Student: The target is a PqqD family protein from Tolumonas: MFLVRNPDVPSTEMKGEHVVMDLVSGKYFSLQGTAGVIWQLLSSPHTEAELVTKLAQQYQLDEANCYHDTHPFLEQLLAKGLIVQRD

The starting antibody Fv is: VH: EVQLVESGAEVKKPGSSVKVSCMASGGRFSKPISSWVRQAPGQGLEWMGGIFPLFDIINYAQKFQGRVTITADASTSTVYMELSSLRSEDTAVYYCARGVPEEEGALYESNTLVWGQGTTVTVSS VL: QSALTQPASLSGSPGQSITISCSGSSSDIGGGNYVSWYQQHPGKAPKLIIYDVSKRPSGVSDRLSGSKSGTTASLTISGLQAEDEADYYCSSLARGLIWVFGGGTKLTVL

Structure prediction before any mutation:
């Protein structure tokens, strides 16, 4: 199961943050730091395991701890429709 | 804590134009959604239009289409509203309002608006 | 139907609770739209008191609460105080970054 940015949700990067806009609601979101890195990675499809492995390597973290921190954030992005699941 | 400061009160003749500025200080987001809302004496709030410079989006209320121009200057954190062909019914207080992202977990959402102090524009002959 | 509908005026006694209604279309209120409420005292700019239907900004009293059911949003003020005497506006951010406002409710505290 792959995660990827919702193609219907425009985003742009400015001054070290990613800004994502839901054109339907007019609401926008700012993603910074690790959240921004996850957003960059999801410009292409990734499984959650692939994301966790890449993040753990980049930040030199234990994978279990990285999963614990990353999973709730991915669920938040899914719930807000900012990312989607694909087979 | 974002603060918005609008330009000073103006007295204008019918047929002229007015340009009101709204400068932001504080806050971390340099190109937020910005709106202009006016309130005629004794009346309610009336949305005039808005701008989201980061995505090059500008929308105007139909009532003001063709008379209103909204622009932004990110380098000075200032948004402008220009209303042309002024009439006496354009006498109102003109407010700017800006979206201020509020943190929700690891996200910052555009959930709140901060309002300027208002600019009184009086149109009289 | 161009605006959100609010009662023009309401009154209550100190210590009582009141509820201000805000009705709109399914596209303005019912479709998952974010509803906000503003309080305006005479001569002052509007102040945000409720956002996202039911959330309070920092510094806003927990006496104020918001809700939504179907195409009607509601603002409830409990324990009325003299300072609550003001005009109240609901608003919705419609599709395409268009703001829609209610006509306002004048609240009198007797």
């Amino acid at each position: 199961m792959f995660l990827v940015r919702n193609p219907d949700v425009p985003s742009t990067e400015m001054k070290g943050e990613h800004v994502v806009m839901d054109l339907v609601s007019g609401k926008y979101f700012s993603l910074q730091g690790t959240a921004g890195v996850i957003w960059q990675l999801l410009s292409s499809p990734h499984t959650e395991a692939e994301l966790v492995t890449k993040l753990a390597q980049q930040y030199q973290l234990d994978e279990a701890n990285c999963y614990h921190d990353t999973h709730p954030f991915l669920e938040q992005l899914l719930a807000k429709g900012l990312i989607v699941q694909r087979d | 804590e974002v603060q918005l400061v609008e330009s000073g009160a103006e007295v204008k003749k019918p047929g002229s134009s007015v340009k009101v500025s709204c400068m932001a200080s504080g806050g971390r987001f340099s190109k937020p959604i910005s709106s202009w809302v006016r309130q005629a004496p004794g009346q309610g709030l009336e949305w005039m239009g808005g701008i989201f410079p980061l995505f090059d989006i500008i929308n105007y209320a139909q009532k003001f289409q063709g008379r209103v121009t909204i622009t932004a200057d990110a380098s000075t954190s200032t948004v402008y509203m220009e209303l042309s062909s002024l009439r006496s019914e354009d006498t109102a207080v003109y407010y700017c309002a800006r979206g201020v992202p509020e943190e929700e977990g690891a996200l910052y959402e555009s959930n709140t608006l901060v309002w300027g102090q208002g600019t009184t524009v009086t149109v009289s002959s | 139907q161009s605006a959100l509908t609010q009662p023009a005026s309401l009154s209550g006694s100190p210590g009582q609770s009141i509820t201000i209604s805000c009705s709109g279309s399914s596209s303005d209120i019912g479709g998952g739209n974010y509803v906000s409420w503003y309080q305006q005292h005479p001569g002052k700019a509007p102040k945000l008191i409720i956002y996202d239907v039911s959330k309070r900004p920092s510094g806003v009293s927990d006496r104020l609460s918001g809700s939504k059911s179907g195409t009607t949003a509601s603002l409830t003020i409990s324990g009325l105080q003299a300072e609550d005497e003001a005009d109240y506006y609901c608003s919705s951010l419609a599709r395409g970054l268009i703001w829609v406002f209610g006509g306002g409710t004048k609240l009198t505290v007797l």

Tutor: Every structure and every effect on binding here is a computational prediction, and none has been measured.

Student: Numbering each chain sequentially, what does VH Gly99→Leu in CDR-H3 do?

Tutor: It is predicted to stabilize the complex, and this mutant becomes the parent sequence. The starting design has no reliable pose, whereas now the backbone of VH Leu99 hydrogen-bonds to Tyr28, on a target strand. Glycine is very flexible, so leucine may help by steadying the loop.

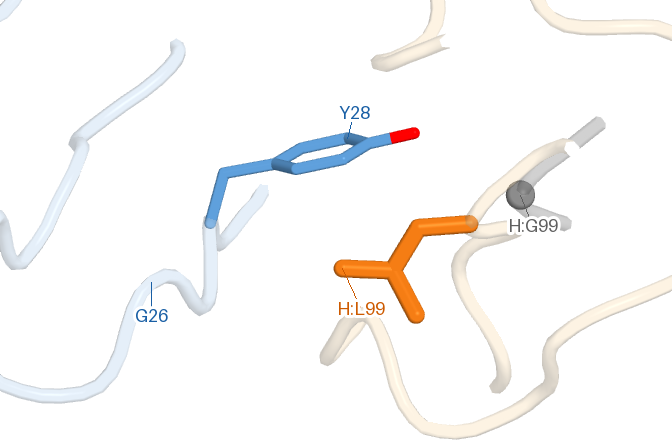
VH Gly99→Leu near target Gly26 and Tyr28, with the old side chain gray, the new one orange and target residues blue. Each close-up shows one of several predicted models, with close polar atoms joined by dashes; the discussion ignores those that don't recur across predictions.

Student: What about VH Phe52→Leu in CDR-H2?

Tutor: That is predicted to destabilize the complex severely. VH Phe52 rests against target Met21 and Tyr28, and with leucine no convincing pose emerges. Leucine is also hydrophobic, but it probably cannot replace the broad, flat face of the ring.

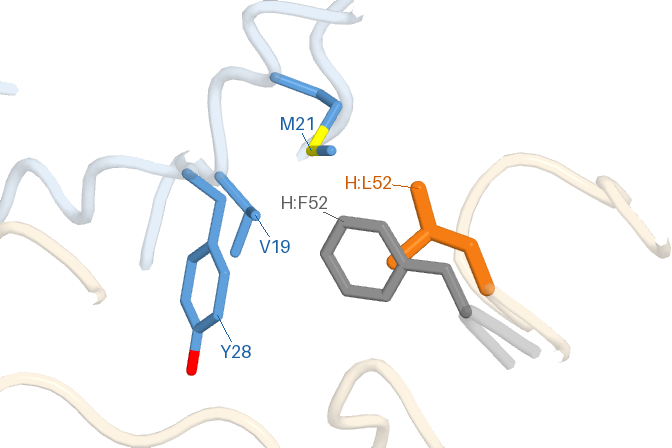
VH Phe52→Leu with target Val19, Met21 and Tyr28.

Student: How does VL Leu93→Ser in CDR-L3 fare?

Tutor: The replacement is predicted to stabilize the complex, so it joins VH Leu99 in the parent sequence. VL Leu93 lies against target Gly26, while serine only grazes Val24, Ser25 and Gly26. Elsewhere, VH Glu104 gains a salt bridge to target Lys80. A smaller residue may let the Fv settle more comfortably against this part of the target.

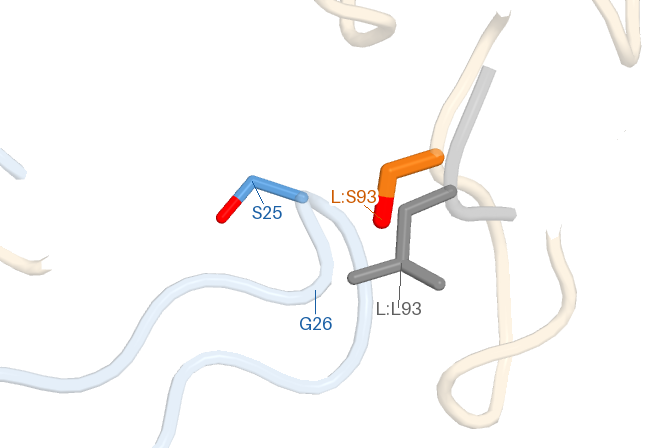
VL Leu93→Ser with target Ser25 and Gly26.

Student: And VH Phe55→Glu, in CDR-H2?

Tutor: A large destabilization is predicted. VH Phe55 covers target Pro10, Ser11, Thr12, Val19 and Met21, and the glutamate mutant has no dependable pose. Much of that patch is nonpolar, so a carboxylate would likely give up its water with little in return.

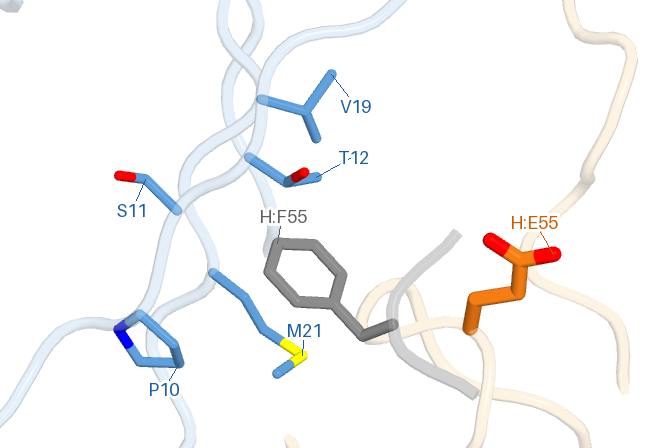
VH Phe55→Glu, laid onto the parent's pose, with target Pro10, Ser11, Thr12, Val19 and Met21.

Student: What happens with VH Phe55→Met?

Tutor: It is predicted to destabilize the complex too, though less than glutamate. Methionine keeps the contacts with target Ser11, Thr12, Val19 and Met21 but misses Pro10, and the salt bridge from VH Glu104 to target Lys80 disappears. Hydrophobic character seems to preserve the pose, while the ring covers the patch more fully. VH Phe55 stays.

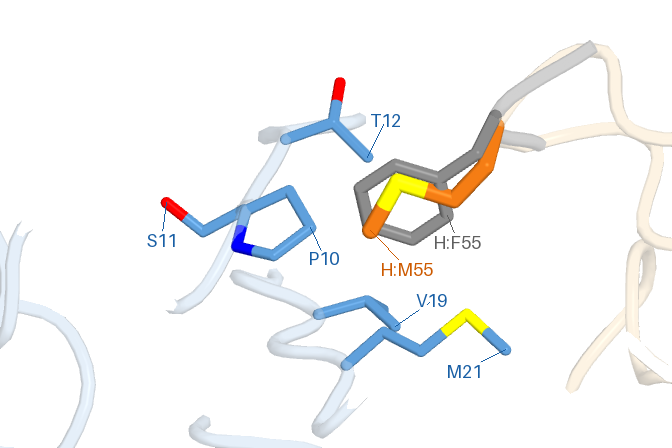
VH Phe55→Met with target Pro10, Ser11, Thr12, Val19 and Met21.

Student: Does VL Gly96→Ala in CDR-L3 change anything?

Tutor: Predicted stability is about the same, so the parent sequence keeps glycine. VL Gly96 makes a backbone-to-backbone hydrogen bond with Leu23, in a target loop, whereas alanine only brushes that residue. VH Lys31 also loses contact with target Met14. Neither interaction appears essential.

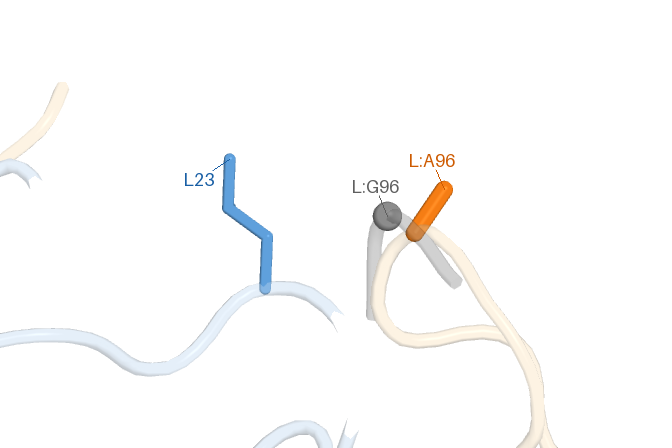
VL Gly96→Ala with target Leu23.

Student: What does VH Pro101→Trp do in CDR-H3?

Tutor: This mutant is predicted to destabilize the complex. VH Pro101 sits against target Tyr28. Tryptophan touches Tyr28, Phe29 and Ser30, and VH Leu107 gains contact with target Lys80, but the backbone hydrogen bond from VH Leu99 to target Tyr28 is lost. Trading rigid proline for a bulky ring may distort the loop enough to outweigh the extra contact.

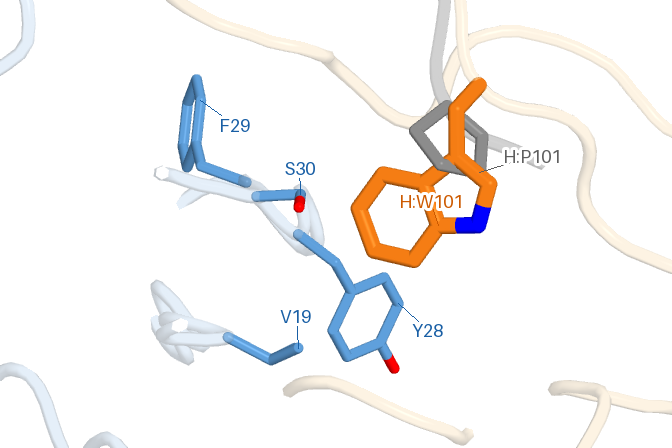
VH Pro101→Trp with target Val19, Tyr28, Phe29 and Ser30.

Student: How about VH Ser110→Lys, further along that loop?

Tutor: It is predicted to destabilize the complex greatly. VH Ser110 nestles against target Tyr28, pairing with it backbone to backbone and making a further hydrogen bond to its main chain. With lysine, the pose becomes uncertain. Such a close approach to a strand probably needs a short side chain, and a positive charge beside target Lys27 may add to the trouble.

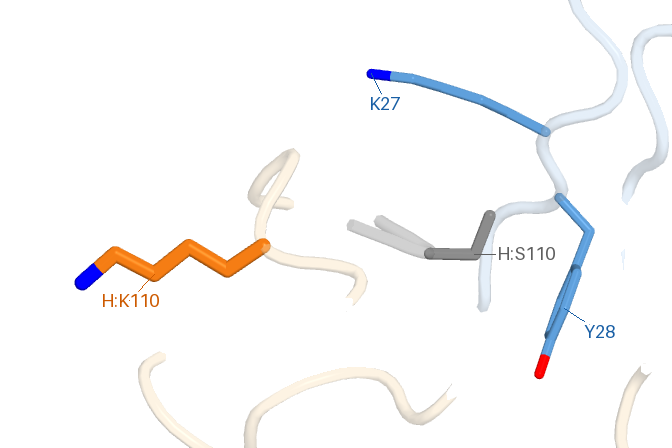
VH Ser110→Lys, laid onto the parent's pose, with target Lys27 and Tyr28.

Student: And next door, VH Glu109→Tyr?

Tutor: The prediction is a strong destabilization. VH Glu109 lies against target Lys27 and Phe29 and forms salt bridges with Lys27 and Lys80. The tyrosine mutant yields no trustworthy pose. A neutral ring cannot balance those lysines, which suggests that the negative charge matters, although the added bulk could also contribute.

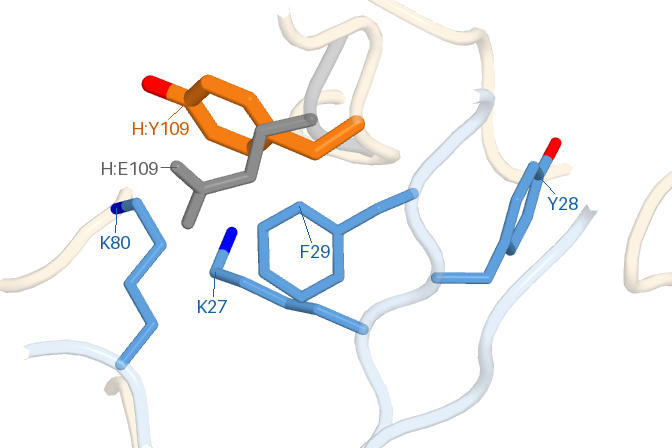
VH Glu109→Tyr with target Lys27, Tyr28, Phe29 and Lys80.

Student: What comes of VL Ala94→Leu in CDR-L3?

Tutor: The complex is predicted to be about as stable as before, and alanine is retained. VL Ala94 only skims target Leu23 and Val24, and leucine finds no lasting contact. The salt bridge between VH Glu104 and target Lys80 goes as well, at no evident cost, so that bridge looks dispensable.

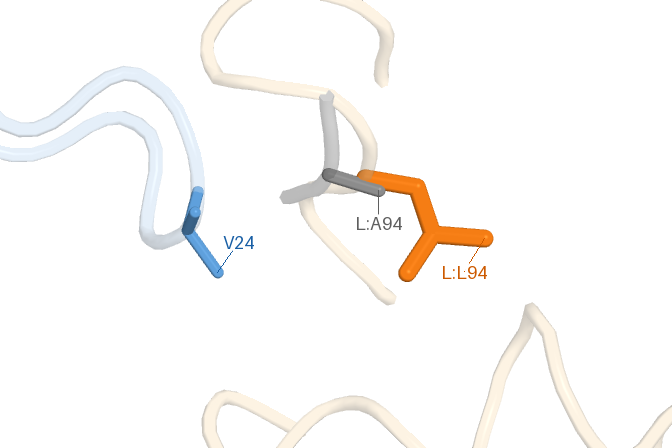
VL Ala94→Leu with target Val24.

Student: What is the effect of VH Leu107→Lys in CDR-H3?

Tutor: Lysine is predicted to destabilize the complex sharply. VH Leu107 fits against target Phe29 and Leu31 on a strand and Gln76 on a helix, and the mutant has no credible pose. The likely problem is a charge placed in a largely hydrophobic site, with target Lys80 nearby.

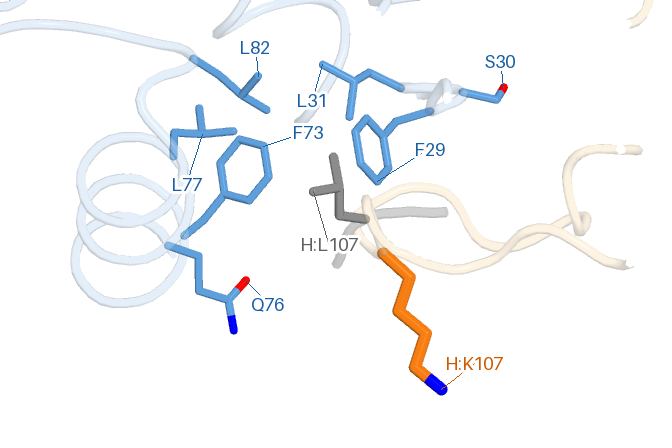
VH Leu107→Lys with target Phe29, Ser30, Leu31, Phe73, Gln76, Leu77 and Leu82.

Student: And VH Leu107→Phe?

Tutor: This leaves predicted stability essentially unchanged, so it is not adopted. Phenylalanine keeps target Phe29 but exchanges Leu31 and Gln76 for Phe73 and Lys80. Meanwhile, VH Glu104 loses both its backbone hydrogen bond to target Gln76 and its salt bridge to Lys80. The site seems to accept a hydrophobic ring, with gains and losses roughly cancelling.

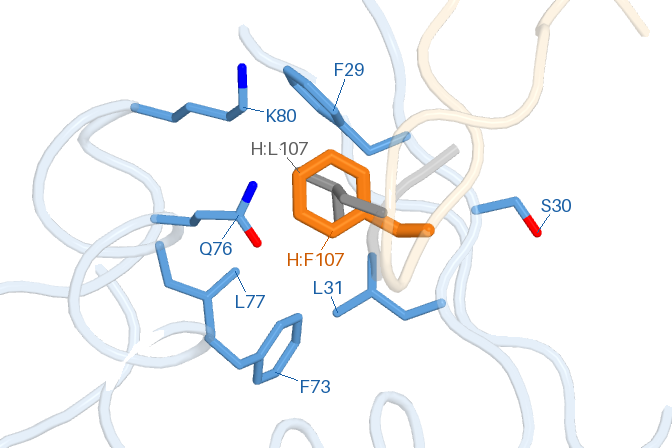
VH Leu107→Phe with target Phe29, Ser30, Leu31, Phe73, Gln76, Leu77 and Lys80.

Student: How does VL Ala94→His turn out?

Tutor: No appreciable change in stability is predicted. Like leucine, histidine gives up alanine's faint touch on target Leu23 and Val24 and makes no consistent contact of its own. The position appears tolerant because it contributes little to the interface, and it remains alanine.

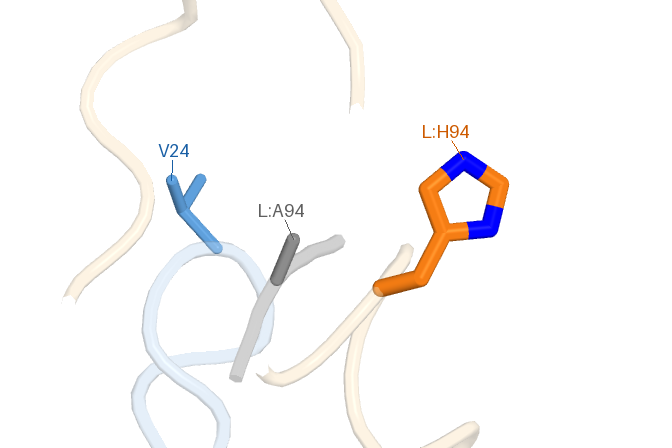
VL Ala94→His with target Val24.

Student: What about VH Ala106→Ser in CDR-H3?

Tutor: It is predicted to be roughly neutral, and the parent sequence is unchanged. Both residues lean on Phe73 in the target helix, and the serine mutant adds a hydrogen bond from its backbone to target Gln76. A new hydrogen bond need not bring a net gain, since its partners give up bonds to water to form it.

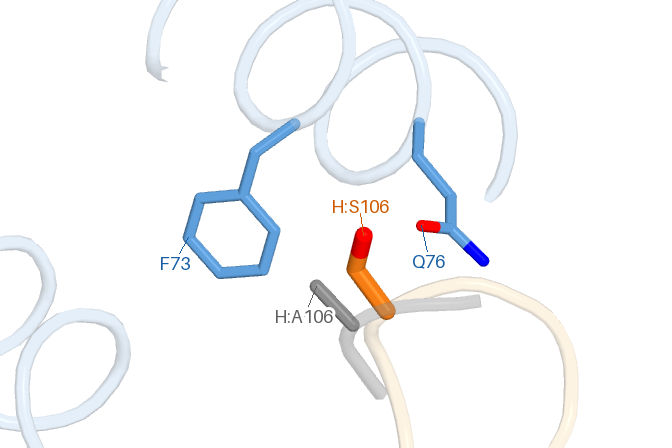
VH Ala106→Ser with target Phe73 and Gln76.

Student: What does VH Leu107→Met do?

Tutor: Methionine is predicted to stabilize the complex, and it enters the parent sequence. It keeps leucine's contacts with target Phe29, Leu31 and Gln76 and also reaches Phe73, Leu77, Lys80 and Leu82. The gain comes despite losing the salt bridge from VH Glu104 to target Lys80. A flexible, unbranched side chain probably fills the space between strand and helix better than leucine or phenylalanine, without the charge that lysine brings.

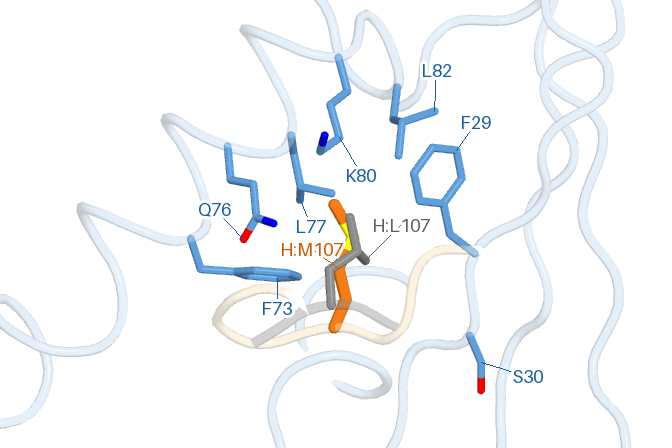
VH Leu107→Met with target Phe29, Ser30, Phe73, Gln76, Leu77, Lys80 and Leu82.

Student: And VL Arg95→Leu in CDR-L3?

Tutor: That replacement is predicted to destabilize the complex substantially. VL Arg95 hardly touches target Leu23 and Val24, whereas leucine settles against Leu23. In addition, VH Leu99 gains packing with target Tyr28, and VH Ala106 gains a backbone hydrogen bond to target Gln76. These contacts do not explain the result. Arginine stays.

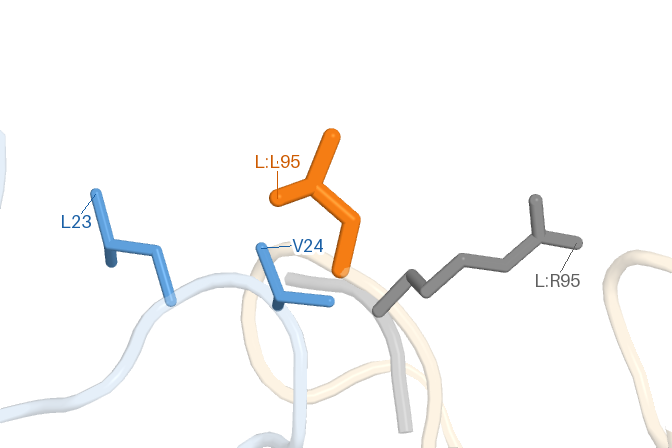
VL Arg95→Leu with target Leu23 and Val24.

Student: How does VH Phe52→Trp fare?

Tutor: Tryptophan is predicted to be highly destabilizing. Where VH Phe52 meets target Met21 and Tyr28, the mutant produces no well-defined pose. Being aromatic is apparently not enough, and the larger ring system may be too big for the space.

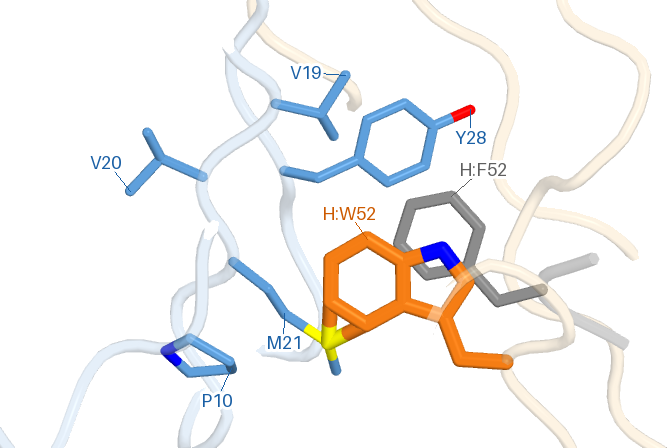
VH Phe52→Trp with target Pro10, Val19, Val20, Met21 and Tyr28.

Student: And VH Phe52→His?

Tutor: It is predicted to destabilize the complex heavily. Histidine still touches target Met21 but loses Tyr28. VH Lys31 also parts from target Met14, and VH Ile57 from target Met21. Taken with leucine and tryptophan, this smaller, more polar ring suggests that the site needs both the shape and the hydrophobicity of phenylalanine.

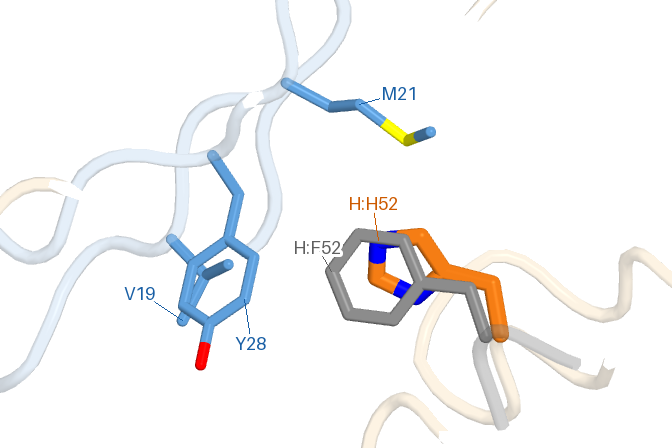
VH Phe52→His with target Val19, Met21 and Tyr28.

Student: Which design comes out best overall?

Tutor: The one carrying VH Gly99→Leu, VL Leu93→Ser and VH Leu107→Met. It is predicted to form a far more stable complex than the starting design, although confidence in its interface is only moderate.

Its sequence is: VH: EVQLVESGAEVKKPGSSVKVSCMASGGRFSKPISSWVRQAPGQGLEWMGGIFPLFDIINYAQKFQGRVTITADASTSTVYMELSSLRSEDTAVYYCARLVPEEEGAMYESNTLVWGQGTTVTVSS VL: QSALTQPASLSGSPGQSITISCSGSSSDIGGGNYVSWYQQHPGKAPKLIIYDVSKRPSGVSDRLSGSKSGTTASLTISGLQAEDEADYYCSSSARGLIWVFGGGTKLTVL

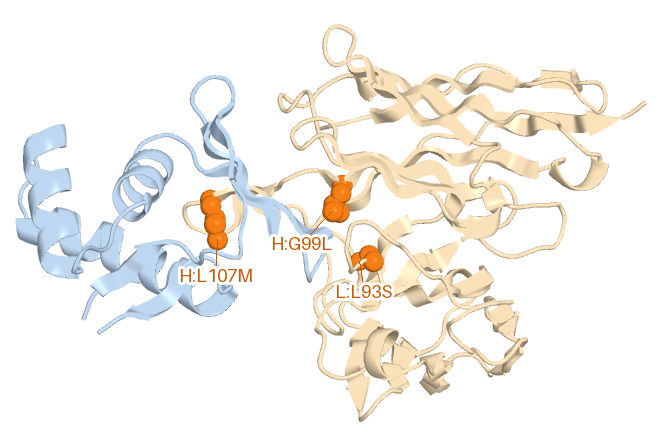
The whole final complex, with the target pale blue, the binder pale orange and the side chains that differ from the start as orange spheres.

Student: So what does this target want from a binder?

Tutor: The predictions favor hydrophobic cover over the target strands bearing Val19, Met21 and Tyr28. VH Phe52 and Phe55 provide it, and phenylalanine does better than every alternative tried at either position. VH Phe29, Ile33, Leu54 and Ile57 extend that cover in the modelled complex.

They also favor a CDR-H3 that hydrogen-bonds to the target backbone at Tyr28 and Ser30, through VH Ser110 and Tyr108. That loop does best with leucine at VH 99, proline at VH 101, a small polar residue at VH 110 and an acidic one at VH 109, facing target Lys27 and Lys80. VH 107 wants a flexible hydrophobic side chain, with methionine reaching from target Phe29 and Leu31 across to the helix.

The light chain makes less contact, including a salt bridge from VL Asp52 to target Lys27. Small serine is favored at VL 93, VL 94 is tolerant, and VL Arg95 is best kept even though its role is unclear.

The predictions argue against charges in the hydrophobic sites at VH 55 and 107, bulky residues at VH 52, 101 and 110, and removing the charge at VH 109. They also caution against judging a replacement by added contacts alone, since those can accompany an unchanged or weaker predicted complex.